Student: What is the target?

Tutor: A bacterial protein with an ArsR-type helix-turn-helix domain. The site spans helices, loops and strands, mixing acidic and aromatic side chains.

Student: The binder is a nanobody, and both chains are numbered sequentially, without antibody numbering.

Target: MSMQPGDETESTPHRHPPRSASGQPPASAMERTAQLFRALGDTPRLRLLHLLLEGEWCVSELVATTGEKFSTMSQRLRILRSEGLVNRRRDGNHIFYSLQDQHVADLIRTAVAHAMELESVDVPIDPNTDAD

Starting binder: EVQLVESGGGVVQPGGSLRLSCAASGSIDRIFRRAWYRQAPGKQRELVALILSSGITGSADSVKGRFTISRVNAKDTVYLQMNSLRPEDTALYYCYMYNEVNGELGGYWGQGTLVTVSS

How are mutations judged?

Tutor: Each round alters the running best binder. All structures and outcomes are computed, not measured in a lab.

Student: Is binding preserved, improved or reduced with serine in place of Arg33 and lysine in place of Tyr98?

Tutor: Greatly reduced, the prediction says. Arg33 in CDR1 makes a salt bridge to target Glu61 and hydrogen-bonds to the backbone of target Glu54 and Glu56. Tyr98 in CDR3 also bonds to that Glu56 backbone. Without them, no reliable pose emerges. Serine cannot replace the salt bridge, but either mutation could be responsible.

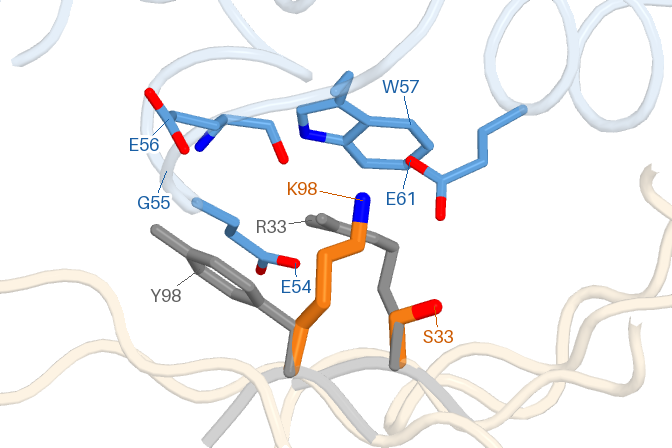
Ser33 and Lys98 overlaid on the earlier pose near target Glu54, Glu56 and Glu61, with old side chains gray, new ones orange and target residues blue. Here and below, any dashes link polar atoms that lie close in one sampled model; the discussion ignores those that don't recur across predictions.

Student: Would lysine in place of Arg33, with asparagine in place of Leu105, hurt the grip?

Tutor: No, it is predicted to improve it. Lysine keeps the bonds to target Glu61 and Glu56, while Asn105 in CDR3 loses leucine's faint touch on target Gly55. The pose shifts, bringing binder Tyr37, Arg45 and Tyr96 against target His94, Asn93 and Phe96, respectively. That broader footprint may explain the gain. Both mutations enter the running best.

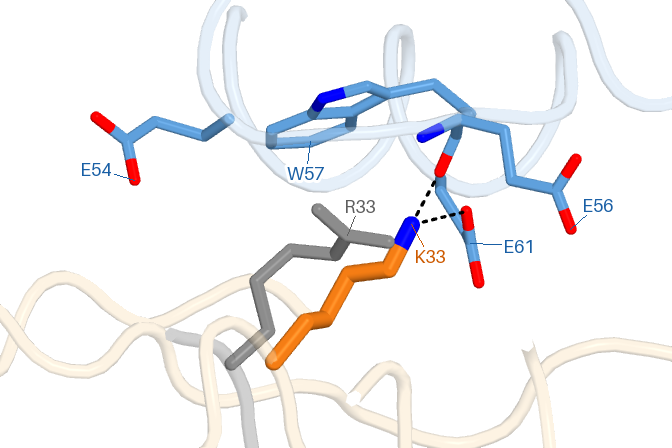
Lysine in place of Arg33, near target Glu56 and Glu61.

Student: Is binding worse or better with arginine in place of Lys33 and phenylalanine in place of Leu52?

Tutor: Far worse, as modelled. Leu52 in CDR2 rests against target Trp57, near Lys33's partners. Enlarging both side chains might crowd this patch, but the variant's placement is too uncertain to tell.

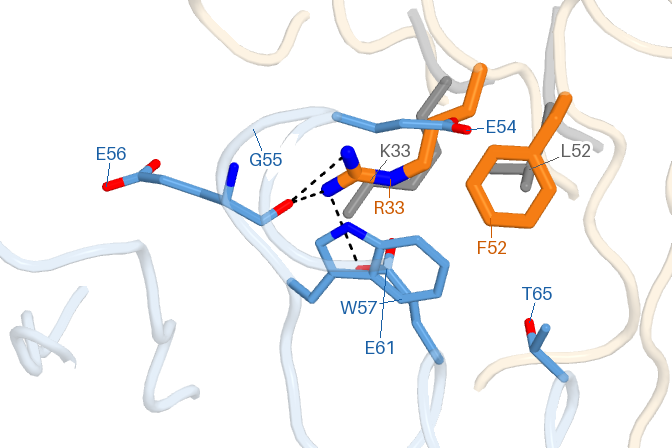
Arg33 and Phe52, with target Glu54, Trp57 and Glu61.

Student: How does binding fare with phenylalanine in place of Leu50?

Tutor: It is predicted to fall sharply. Leu50 in CDR2 lies against target Glu61, and phenylalanine leaves no dependable pose. The rigid ring may not fit beside the salt bridge.

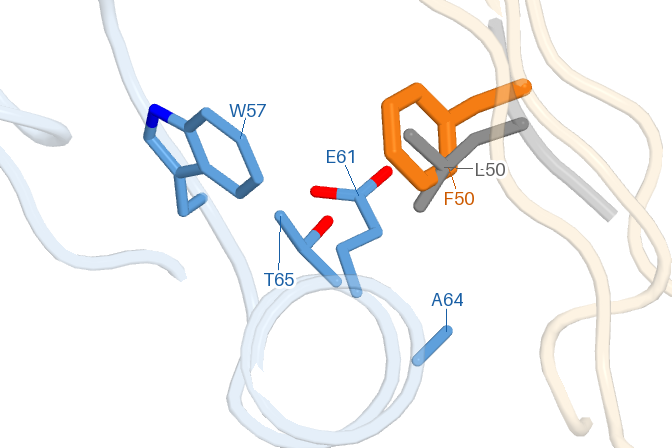
Phenylalanine in place of Leu50, near target Trp57 and Glu61.

Student: Would phenylalanine in place of Gly58 and aspartate in place of Ser59 weaken the hold?

Tutor: Yes, severely, in the prediction. These CDR2 residues skim the target helix at Ala64, with glycine also brushing Thr65. The variant finds no convincing fit, perhaps because of added bulk or added negative charge.

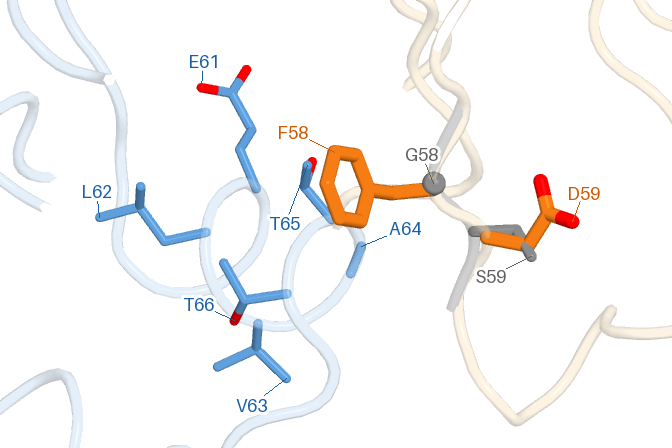
Phe58 and Asp59 overlaid on the earlier pose, near target Ala64 and Thr65.

Student: Is binding worse or better with methionine in place of Arg34?

Tutor: Neither; it is predicted to be about unchanged. Neither side chain at this CDR1 position keeps contact with the target, which probably explains the tolerance. Binder Phe32 settles against target Glu54, but the running best keeps arginine.

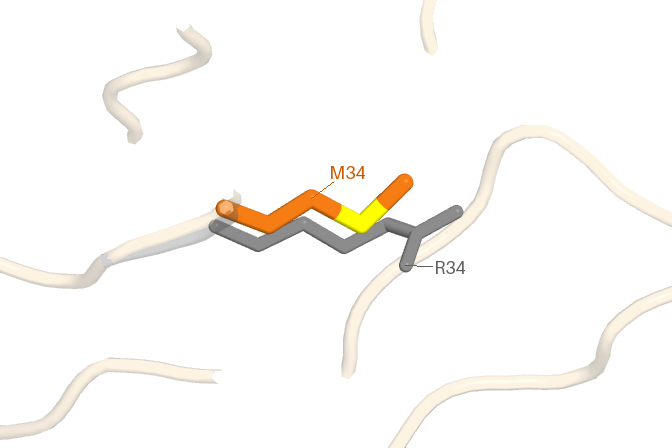
Methionine in place of Arg34, with no target residue close enough to draw.

Student: Is binding preserved with asparagine in place of Phe32 and arginine in place of Lys33?

Tutor: No, predicted binding is reduced. Asn32 sits closer against target Glu54, and arginine recovers its original contacts. But the pose shifts: binder Tyr37 stops packing against target Glu61 and His94, and binder Arg45 loses its backbone bond to target Asn93. Those losses may outweigh the local gains, so Phe32 and Lys33 stay.

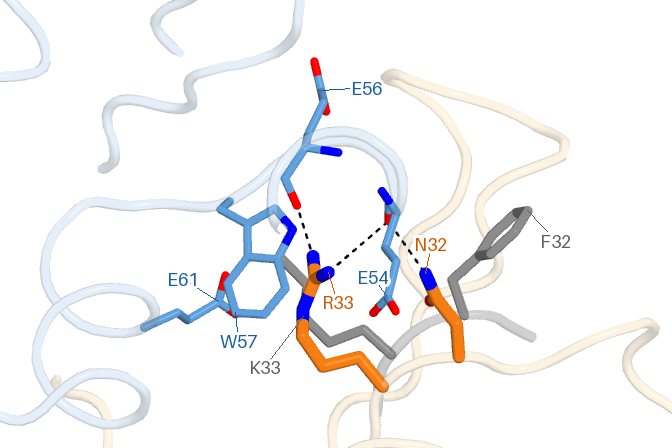
Asn32 and Arg33, with target Glu54, Glu56 and Glu61.

Student: Would tryptophan in place of Gly58 hurt the grip?

Tutor: Yes, predicted binding weakens greatly, with no trustworthy pose. This time position 58 changes alone, suggesting that a large ring cannot fit by target Ala64 and Thr65, or that the binder's backbone needs glycine's flexibility.

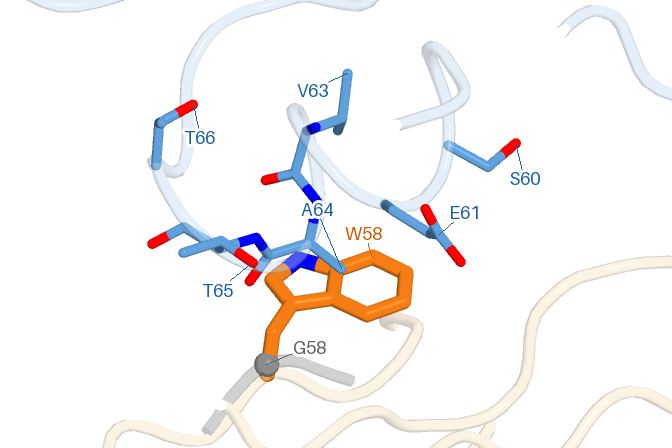
Trp58 overlaid on the earlier pose, near target Ala64 and Thr65.

Student: Is binding worse or better with leucine in place of Tyr98?

Tutor: About the same, as computed. Leucine still touches target Glu56 but leaves Gly55, while binder Phe32 gains contact with target Glu54, Gly55 and Trp57. The aromatic ring at 98 seems dispensable, though the running best retains it.

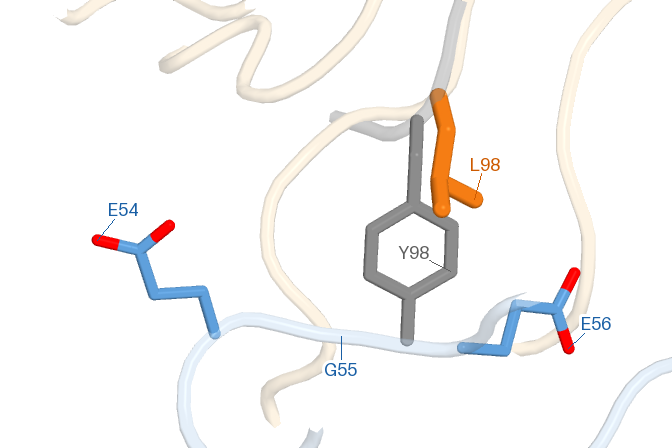
Leucine in place of Tyr98, beside target Gly55 and Glu56.

Student: What happens to binding with tryptophan in place of Tyr96?

Tutor: A large predicted drop. Tyr96 in CDR3 hydrogen-bonds to target Glu56 and leans on target Phe96. Tryptophan is bulkier and lacks the hydroxyl; either difference might explain why no credible complex emerges.

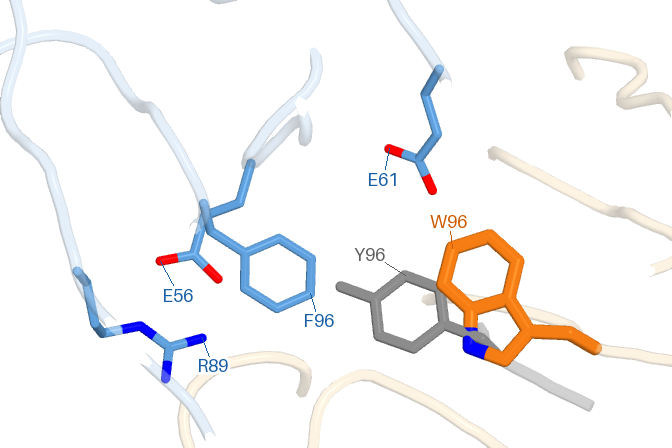
Tryptophan in place of Tyr96, near target Glu56, Arg89 and Phe96.

Student: Would proline in place of Phe32 loosen the hold?

Tutor: No, it is expected to strengthen it. Phenylalanine only grazes target Glu54, whereas proline nestles against it. Asparagine also makes that contact in a losing variant, so proline may additionally help by stiffening CDR1. It joins the running best.

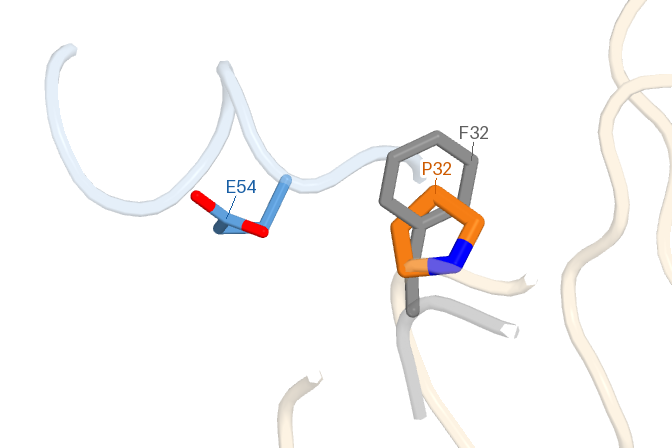
Proline in place of Phe32, beside target Glu54.

Student: Is binding worse or better with glutamate in place of Ala35 and asparagine in place of Gly58?

Tutor: Much worse in the prediction, which cannot place the binder with confidence. Ala35 in CDR1 lies at the edge of target Glu61, so glutamate could bring like charges together. Losing Gly58 beside the target helix is another suspect.

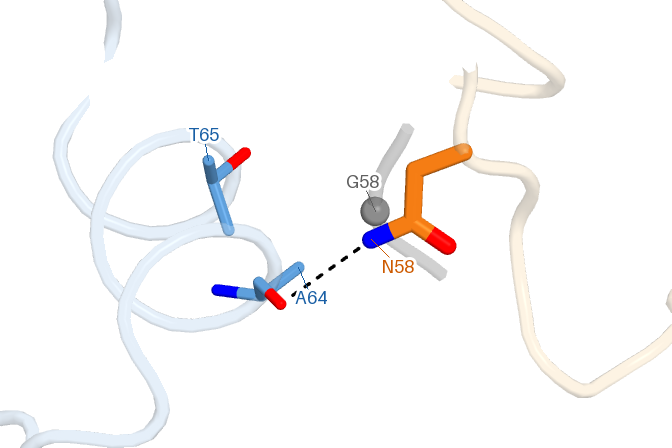
Asparagine in place of Gly58, near target Ala64 and Thr65.

Student: Does binding hold with aspartate in place of Leu50 and glycine in place of Thr57?

Tutor: No, modelled binding falls steeply, and the pose becomes uncertain. Leu50 now lies against both target Trp57 and Glu61, where aspartate would trade a nonpolar surface for likely repulsion. Binder Thr57 has no steady contact, but glycine could loosen CDR2.

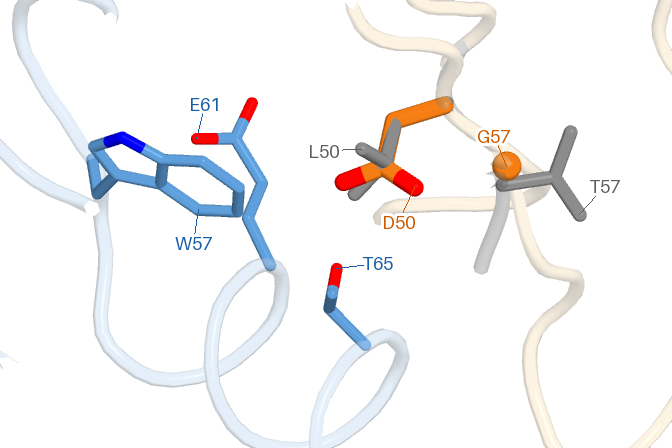
Asp50 and Gly57 overlaid on the earlier pose, near target Trp57, Glu61 and Thr65.

Student: Would phenylalanine in place of Leu52 and serine in place of Tyr98 hurt the grip?

Tutor: No, the prediction improves, and both are carried forward. Phe52 covers target Glu54 as well as Trp57, while Ser98 gives up target Gly55 and Glu56. Binder Ser54 and Ile56 reach target Glu54, and binder Lys64 bonds to the backbone of target Ala64, although contacts with target Asn93 are lost. Phe52 fares badly in the earlier variant with Arg33 and Tyr98, so its value seems to depend on its neighbors.

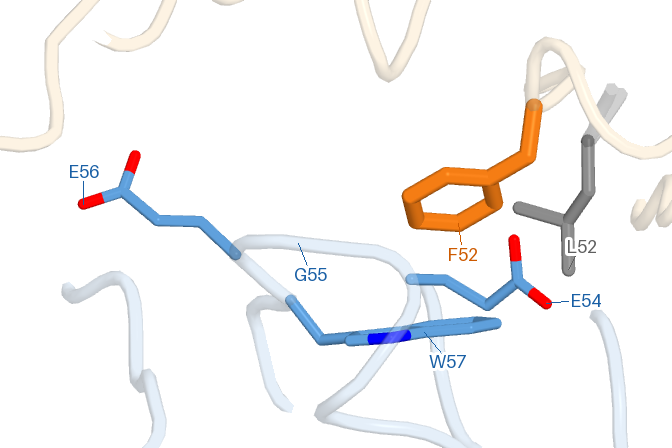
Phenylalanine in place of Leu52, with target Glu54 and Trp57.

Student: Is binding worse or better with tyrosine in place of Phe52 and leucine in place of Tyr96?

Tutor: Predicted to be far worse, with no reliable arrangement. Tyrosine adds a hydroxyl near target Glu54 and Trp57. Leucine removes the ring that meets target Phe96 and the hydroxyl that now bonds to target Arg89. The two effects cannot be separated.

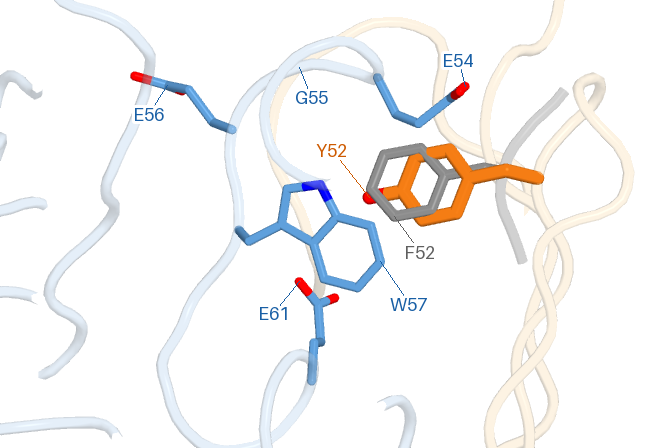
Tyrosine in place of Phe52, near target Glu54 and Trp57.

Student: Is binding preserved, improved or reduced with lysine in place of Glu104?

Tutor: Improved, by prediction, so the running best takes lysine. Neither residue at this CDR3 position holds a target contact, though binder Arg45 gains a hydrogen bond to target His94. The contacts explain little; reversing the charge may suit the acidic site from a distance.

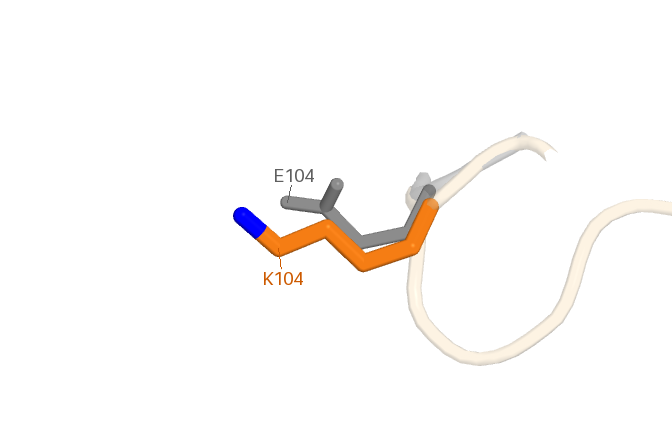
Lysine in place of Glu104, with no target residue close enough to draw.

Student: Would phenylalanine in place of Ser59 weaken binding?

Tutor: No, modelled binding holds about steady. Position 59 bonds to target Ala64 backbone to backbone, which either residue can do. Binder Arg45 loses its bond to target His94 with little apparent cost. Serine stays.

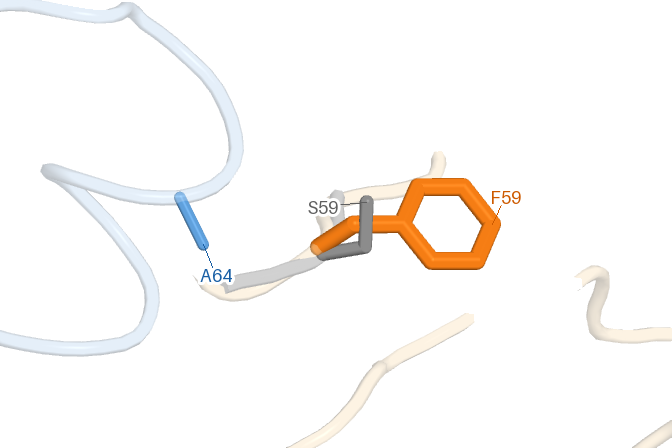
Phenylalanine in place of Ser59, beside target Ala64.

Student: Which design is best overall?

Tutor: The one with Pro32, Lys33, Phe52, Ser98, Lys104 and Asn105. Its interface is confidently modelled, and its predicted binding is far better than the start's.

Its sequence is: EVQLVESGGGVVQPGGSLRLSCAASGSIDRIPKRAWYRQAPGKQRELVALIFSSGITGSADSVKGRFTISRVNAKDTVYLQMNSLRPEDTALYYCYMSNEVNGKNGGYWGQGTLVTVSS

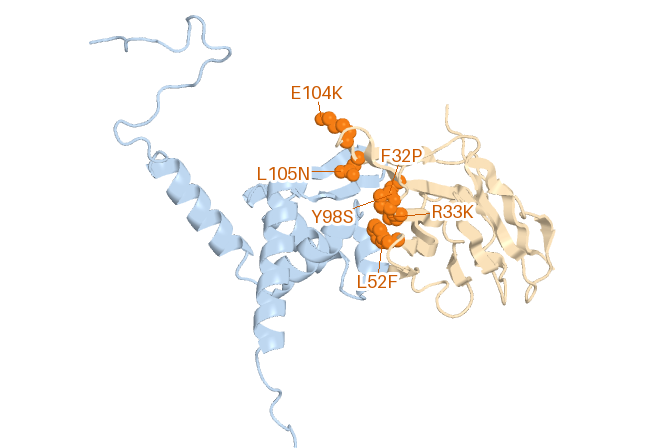
The final complex, with the target pale blue, the binder pale orange and side chains that differ from the start as orange spheres.

Student: What does this target want from a binder?

Tutor: The predictions favor a positive side chain at binder position 33, here lysine, paired with target Glu61, to which binder Tyr37 also hydrogen-bonds. Nonpolar Leu50 and Phe52 cover target Trp57, while binder Ser54 and Ile56 meet target Glu54. The backbone of binder residues 57 and 59 holds target Thr65 and Ala64.

On the target's strands, binder Tyr96 supplies a ring for Phe96 and a hydroxyl for Arg89. Binder Asn105 now bonds to target Arg89 and Ser98, and framework Arg45 and Trp109 engage target His94 and Asp91. Proline at binder position 32 and lysine at 104 also help.

The predictions argue against larger rings at binder positions 50 and 96, and against replacing Gly58. Acidic side chains near target Glu61 also look risky, though they appear only alongside other mutations.